User: The target is the DUF2141 domain-containing protein from Cellvibrio.

Target sequence: MKKYLSFIASTSFLLAAFSPNLSAAELTVDVSNIQQVQGSLYISLYKDEQGFNANTNFVKREKVNVDKNTLQIKLGDLPAGDYALKTYQDVNDNGKLDFNGMLPSEPYGSSSKSKELAPPGFTDAKFTLDSNRTIQIQLLK

Starting minibinder: DEEEEEEELSDEEFEFLLKFLERMAERLFRKRGGSFEEEYEEIVSAGSEEERKRLLRKILRKYRPFLLEELENLFTPSEEELRRRRRRRQ

Predicted structure:
């Protein structure tokens, strides 16, 4: 009787540890128009509008020292699909984007092609990653 | 005395804030509700840019702390979210 109780069969452990990355595509980001070479650049990647707007559930978030007026950030292999990027330059290293009144007072950007000084929007910033790709972001001042 | 002065918005601030309200409307309504939603609908229905600016200044006077917080949240993740991400990664 007691012997039958045993074991754990377990684990689907195996599957999780080795999910194939065969559909993965490499995402690289080129950030330009960096007018002050100081502080840190934060870049975050989202899969949907809710996360993009609430700043939650980001797929990746990287902090990069700003030591040049252009930066290339490798976000690595990702499943194929739709994504959007937001970025900001934390010039004074306080961890956040500063505001003066209702406008950002530090540079920011997104994967949108618009050069309008506007808050980032997911629909404008959305792109499809289906093969290795480099996304260009020009910071808005 | 200085509190009597109308809040001045540059054209740049006006456009930025209007776009912010447009993009975030559903989220802002869930969080604030009530008269804010009605006041935003008045902005959408305004017949001129001058009327839209007047209504936007009115909303800003009434809801400034709330709108600033939501603007900040659009750009910077909360400490809670950052801690949750660290715990999941170990």
């Amino acid at each position: 009787m007691k012997k039958y109780l045993s074991f754990i069969a377990s684990t689907s452990f195996l599957l999780a540890a080795f999910s194939p990355n065969l559909s993965a595509a490499e995402l690289t980001v080129d950030v330009s128009n960096i007018q002050q070479v100081q502080g840190s650049l934060y870049i975050s990647l989202y899969k949907d509008e809710q996360g993009f707007n609430a700043n939650t559930n980001f797929v990746k978030r990287e902090k990069v020292n700003v030591d040049k007026n252009t930066l290339q950030i490798k976000l690595g292999d990702l499943p194929a699909g739709d994504y959007a990027l937001k970025t900001y330059q934390d010039v004074n290293d306080n961890g956040k984007l500063d505001f003066n009144g209702m406008l950002p007072s530090e540079p920011y950007g997104s994967s949108s092609k618009s050069k309008e000084l506007a808050p980032p929007g997911f629909t404008d910033a959305k792109f499809t990653l289906d093969s290795n790709r480099t996304i260009q972001i020009q910071l808005l001042k | 005395d200085e509190e009597e002065e109308e809040e001045e918005l540059s054209d740049e601030e006006f456009e930025f804030l209007l776009k912010f309200l447009e993009r975030m409307a559903e989220r802002l309504f869930r969080k604030r509700g009530g008269s804010f939603e009605e006041e935003y609908e008045e902005i959408v229905s305004a017949g001129s840019e001058e009327e839209r600016k007047r209504l936007l200044r009115k909303i800003l006077r009434k809801y400034r702390p709330f709108l600033l917080e939501e603007l900040e949240n659009l750009f910077t993740p909360s400490e809670e979210e950052l801690r949750r991400r660290r715990r999941r990664r170990q």

Model: All structures and outcomes discussed here are computed predictions, not laboratory measurements.

User: What does R23L+L67I+N73V+F75Q do to the binder?

Model: Binder R23 touches target P119, G121 and D124, and L67 grazes target M102. The backbones of N73 and F75 hydrogen-bond to target N55, and F75 sits among target L97, F99, P104, Y108 and P120. The variant is predicted to be strongly deleterious, so the starting design remains the reference. No reliable pose emerges. A polar glutamine may suit that hydrophobic pocket poorly, though no edit is isolated.

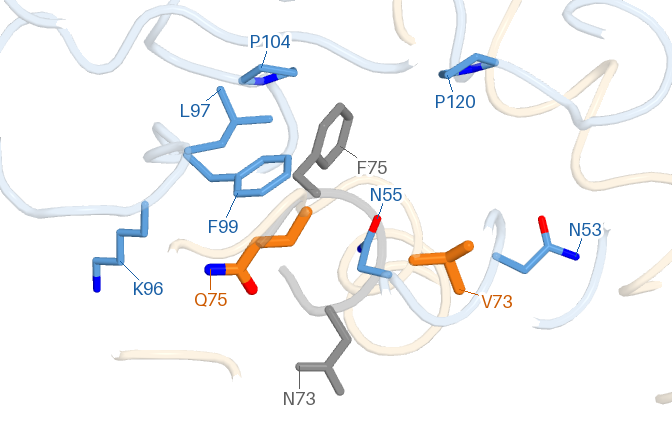
Binder F75Q and N73V near target N55, L97 and F99, with old side chains gray, new ones orange and target residues blue. Throughout, dashed lines are the polar contacts of just the one model drawn; the description keeps to bonds found in a majority of the models.

User: What about F16D+M24Q+R27M+F75V?

Model: On binder helix 1, F16 rests against target L103, P104 and L117 through P119, M24 against target N53, and R27 against target A54. F75 fills its pocket from helix 3. Predicted affinity is far lower, and the binder cannot be placed with confidence. Removing both aromatic rings from nonpolar surfaces is a plausible cause.

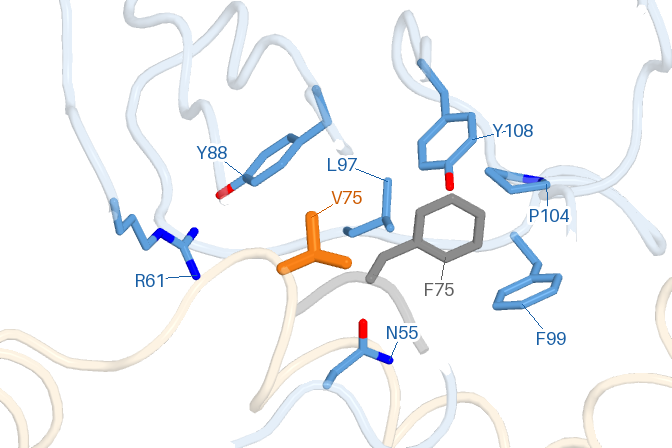
Binder F75V near target L97, F99, P104 and Y108.

User: And F16P+K19W+L68S+L82M?

Model: Binder K19 shares target P119 with F16, L68 touches target M102, and L82 brushes target F58 and R61. This set is predicted to be strongly deleterious, with no dependable pose. Proline removes the ring and may also distort helix 1, but the other edits could contribute.

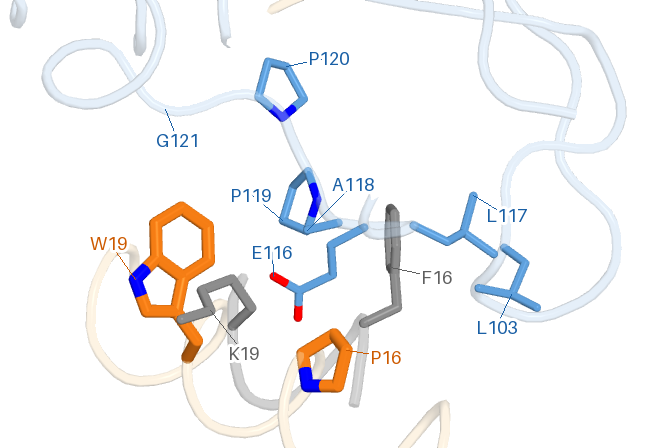
Binder F16P and K19W, overlaid on the reference pose near target L103, L117 and P119.

User: What happens with F16L alone?

Model: Binder F16 spans target L103 and P104 on one side and L117 through P119 on the other. Predicted affinity is much lower. Leucine keeps target L103, A118 and P119 but misses P104 and L117. Binder E12 and F20 also lose target L117 and P119, respectively. Hydrophobicity alone seems insufficient: bridging these loop segments probably takes a broad ring.

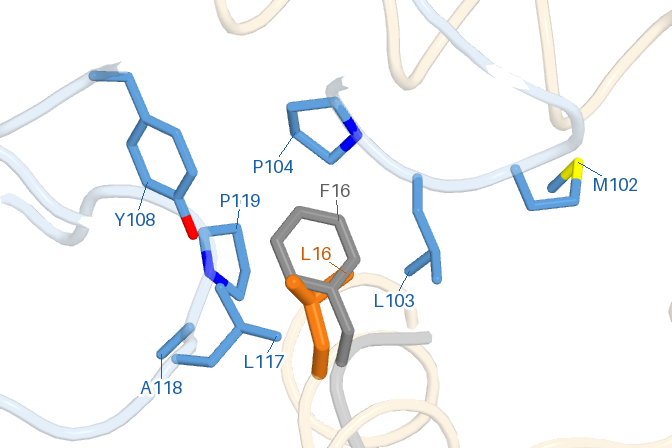
Binder F16L among target L103, P104, L117 and P119.

User: How does R23Y+L60M+L82Y+R85K fare?

Model: Binder R23 hydrogen-bonds to the target's P119 backbone and forms a salt bridge with its D124. L60 touches target M102, L82 skims target F58 and R61, and R85 hydrogen-bonds to that F58's backbone. The variant is predicted to be deleterious. Y23 lies along target P119 through G121 and hydrogen-bonds to D124, but lacks the backbone bond. Binder M60 keeps its contact, while Y82 and K85 have no lasting partner. Lost polar links on helices 1 and 4 may explain the decline.

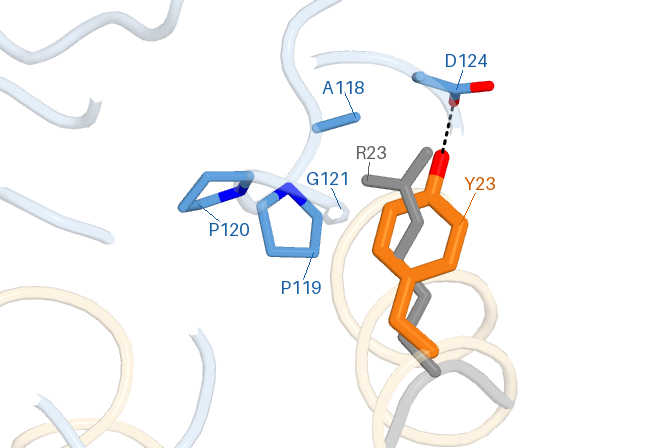
Binder R23Y beside target P119, G121 and D124.

User: What about F16I+K19W+N73L+T76R?

Model: Binder F16 and K19 meet the target loop around P119, N73 bonds to target N55, and loop residue T76 touches target K96 and hydrogen-bonds to the L97 backbone. Predicted affinity falls sharply. There is no trustworthy pose to interpret, though losing the F16 ring could be enough, as F16L suggests.

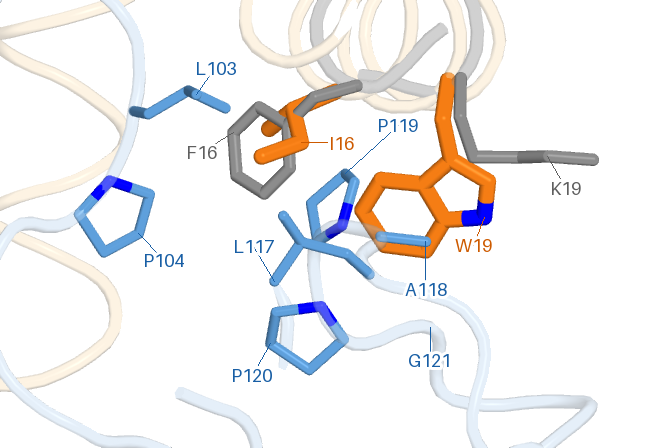
Binder F16I and K19W, overlaid on the reference pose near target L103, A118 and P119.

User: And K19V+R23Y+L71F+E72I?

Model: Binder K19 and R23 contact target P119. On helix 3, L71 lies against target F99 and M102, and E72 against that same F99. The combination is predicted to be strongly deleterious. Its placement is uncertain, so contacts cannot identify the cause.

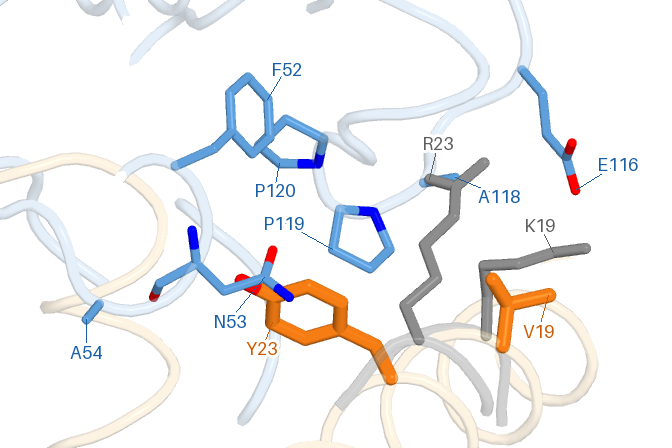
Binder R23Y and K19V, overlaid on the reference pose near target N53, A118 and P119.

User: What does L60E+L68S+E72D+F75Y do?

Model: Binder L60 and L68 touch target M102, while E72 and F75 touch target F99. Predicted affinity is lower. E60 still reaches target M102, S68 disengages, and D72 forms a salt bridge with target K96. Y75 keeps target L97 and Y108 and gains K86 and Y88, but loses F99, P104, P120 and the backbone bond to N55. The added hydroxyl may shift the ring, and the polar replacements probably cover target M102 less well.

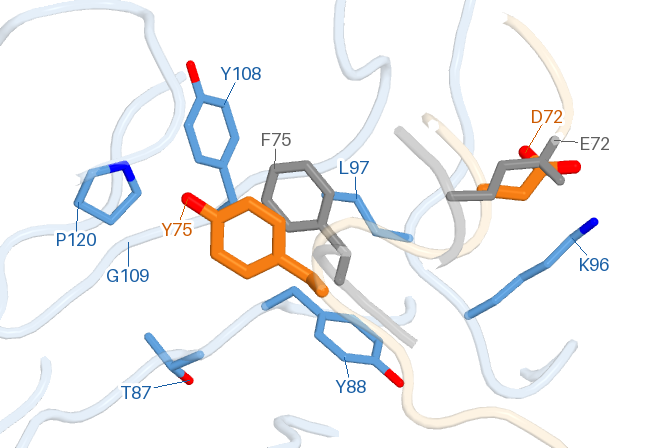
Binder F75Y and E72D near target Y88, K96, L97 and Y108.

User: How about L74F?

Model: Binder L74, near the end of helix 3, touches target N53 and P120, and its backbone hydrogen-bonds to target N55 and K86. The edit is predicted to be beneficial, and this variant becomes the reference. F74 retains those interactions and adds packing against target F52, K86 and P119. Binder F16 also gains target Y108 and L68 gains target F99, although E12 loses target L117. The larger ring likely fills space that leucine leaves open.

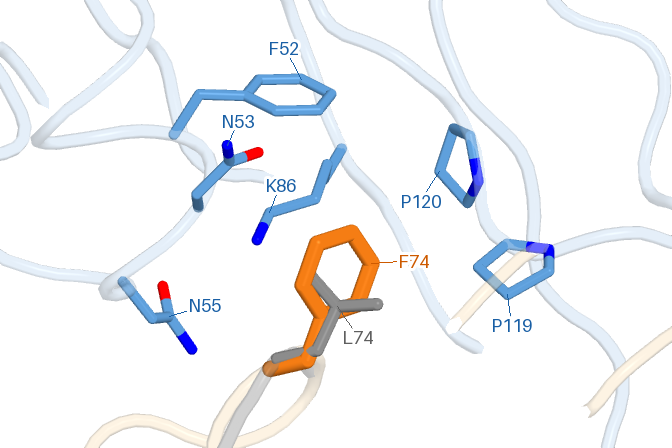
Binder L74F among target F52, N53, K86, P119 and P120.

User: What does E49R change?

Model: Binder E49, on helix 3, has no persistent target contact. The edit is predicted to be neutral and is not kept. Arginine finds no partner either, which probably explains why reversing the charge matters little.

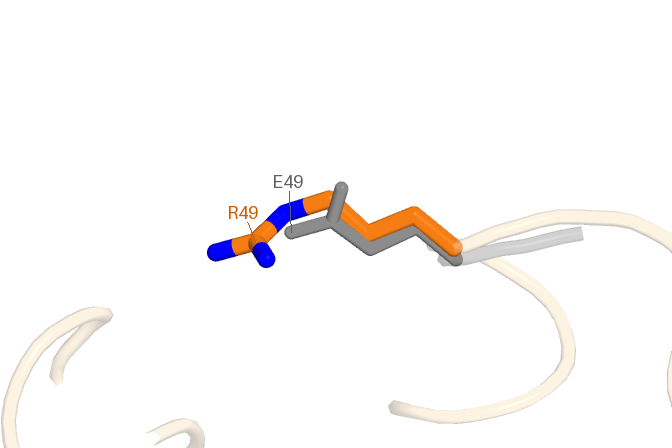
Binder E49R, with no target residue close enough to draw.

User: And E12W+F20Y+R27W+R88H?

Model: In the reference, binder E12 touches target L103, F20 target P119, and R27 target A54, while R88 grazes target N57. Predicted affinity is lower. W12 reaches target L103, L117 and K141, Y20 and W27 keep the old partners, and H88 has none. However, binder E13 loses its hydrogen bond to the target's M102 backbone, and F16 loses target L117. The bulky W12 may crowd these neighbors, though it is not tested alone.

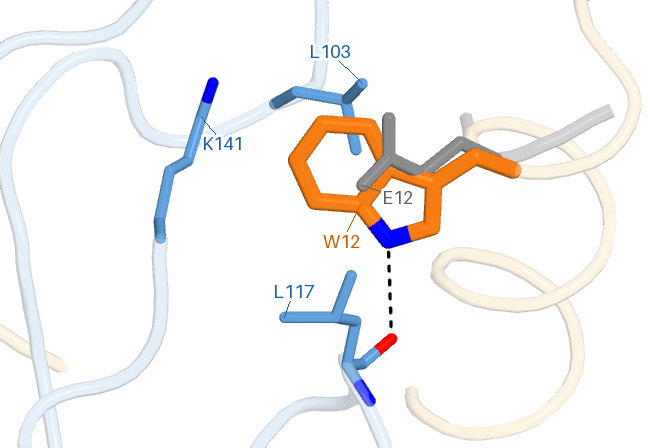
Binder E12W beside target L103, L117 and K141.

User: What about P77Y?

Model: Binder P77, in the loop after helix 3, rests on target N55, F58 and R61. The edit is predicted to be deleterious. Tyrosine reaches target Y42, S44, R61 and Y88 and hydrogen-bonds to the I43 backbone. Meanwhile, binder F74 loses target F52, L68 loses target F99, and the backbone bond to target N55 passes from F75 to T76. Accommodating tyrosine seems to pull the neighboring anchors out of position.

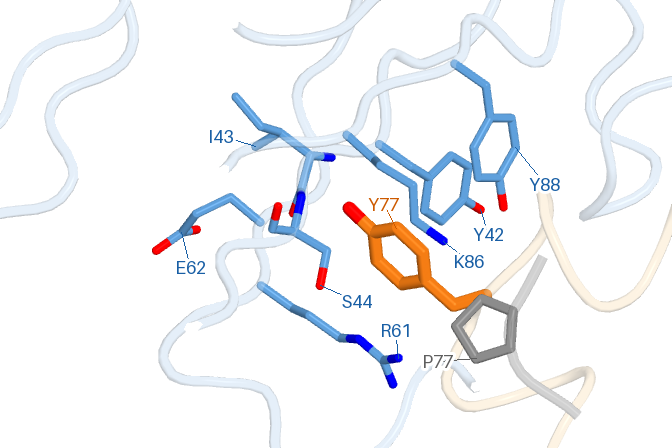
Binder P77Y near target Y42, I43, R61 and Y88.

User: How does R23L+L60Q+L68Y+F74L compare?

Model: Binder R23 engages target P119 through G121 and D124, L60 and L68 cover target M102, and F74 reaches from target F52 to P119. Predicted affinity is lower than for the reference. L23 keeps only target G121. Q60 and Y68 still touch target M102, but Y68 trades target F99 for G101. L74 keeps its backbone bonds yet packs only against target N53. Undoing L74F probably accounts for part of the loss.

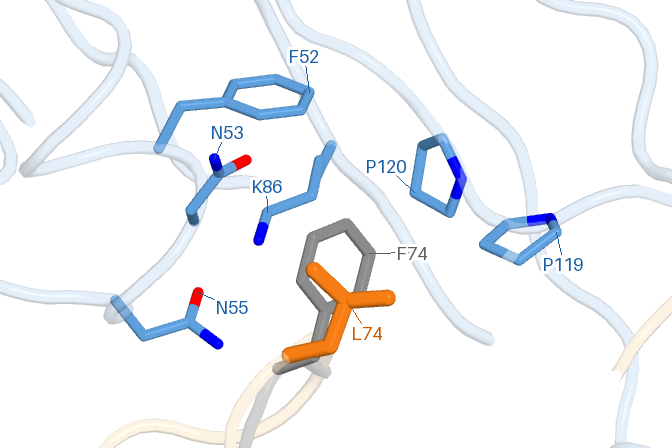
Binder F74L among target F52, N53, K86 and P120.

User: What happens with M24Q+E49R+E79P+R85Q?

Model: Binder M24 touches target N53, E49 and E79 have no stable target partner, and R85 both packs against and hydrogen-bonds to target F58. Predicted affinity is higher, so all four edits join F74 in the reference. Q24 keeps its packing and adds a hydrogen bond to the target's N53 backbone. Q85 retains only the packing, R49 and P79 stay off the interface, and F75 loses target P104. The new bond may help, and proline may steady the start of helix 4, but neither effect is isolated.

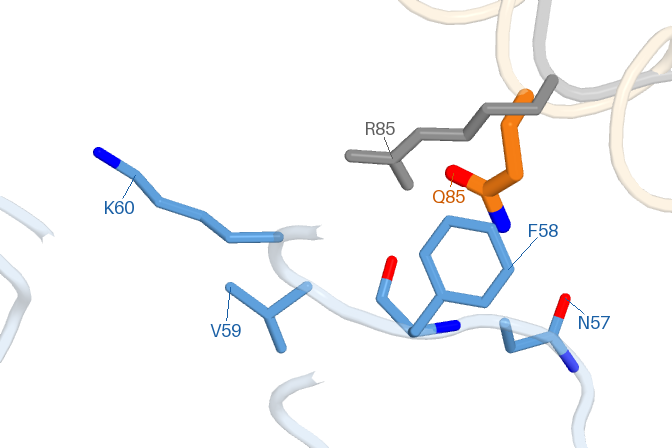
Binder R85Q near target N57, F58 and V59.

User: And R23H?

Model: Binder R23 bonds to the target's P119 backbone, touches its P120 and G121, and pairs with its D124. Predicted affinity is about unchanged, so the reference keeps arginine. Histidine preserves the backbone bond and the G121 contact without the salt bridge, while binder F74 loses target P119. The backbone bond may therefore matter more than the charge.

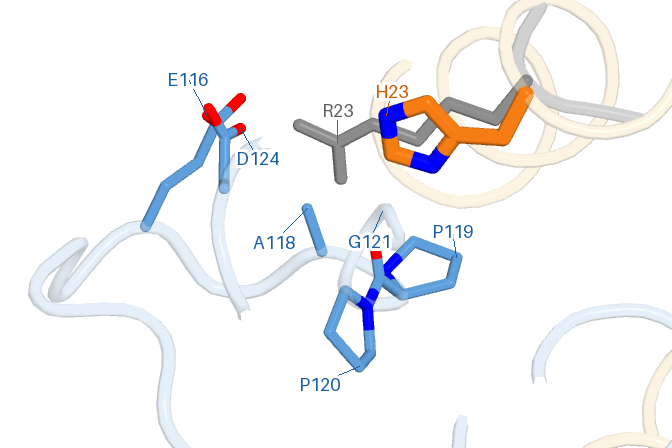
Binder R23H beside target P119, G121 and D124.

User: What about R88M?

Model: Binder R88, on helix 4, makes no sustained target contact in the reference. The edit is predicted to be neutral and is not carried forward. Methionine makes none either, so this position probably contributes little.

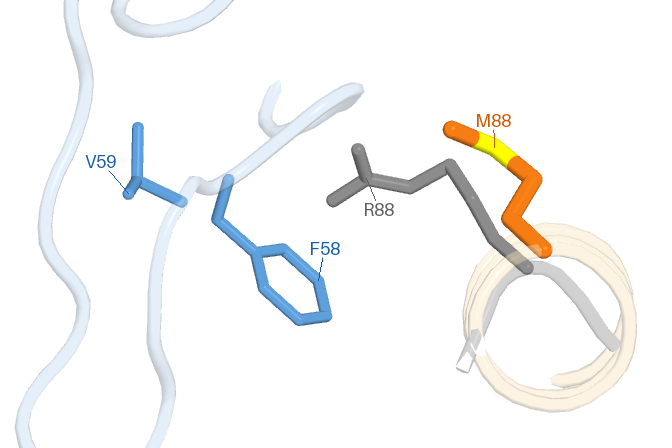
Binder R88M near target F58 and V59.

User: Which design is best overall, and what does this target want?

Model: The best predicted design carries M24Q+E49R+L74F+E79P+R85Q, with a confidently modelled interface and higher predicted affinity than the start.

Its sequence: DEEEEEEELSDEEFEFLLKFLERQAERLFRKRGGSFEEEYEEIVSAGSREERKRLLRKILRKYRPFLLEELENFFTPSPEELRRQRRRRQ

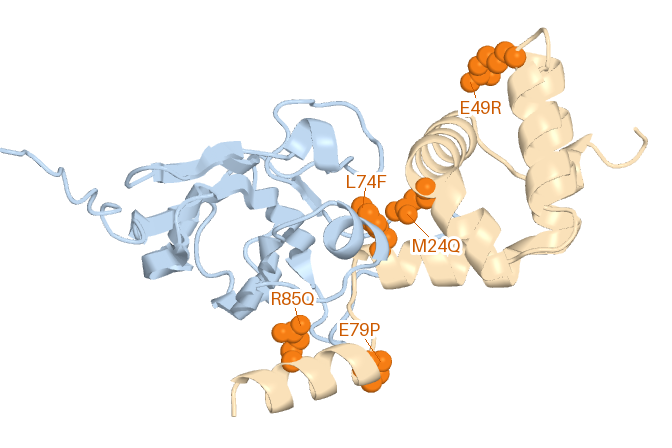
The whole final complex, with the target pale blue, the binder pale orange and side chains that differ from the start as orange spheres.

The predictions favor phenylalanine anchors on the binder: F16 between target L103 and P119, F74 against target F52 and P120, and F75 among target L97, F99 and Y108. Single edits support the first two, whereas the evidence for F75 comes from combined edits. Binder L17, L60, L68 and L71 supply nonpolar cover for target M102.

Around this core, the predictions favor side chains that hydrogen-bond to the target backbone: arginine or histidine at binder position 23 for target P119, and possibly glutamine at 24 for target N53. They also favor keeping binder P77, while positions 49 and 88 tolerate the edits tried. They disfavor shrinking the aromatic anchors, making their surroundings polar, and adding bulk that gains new contacts at the expense of existing ones.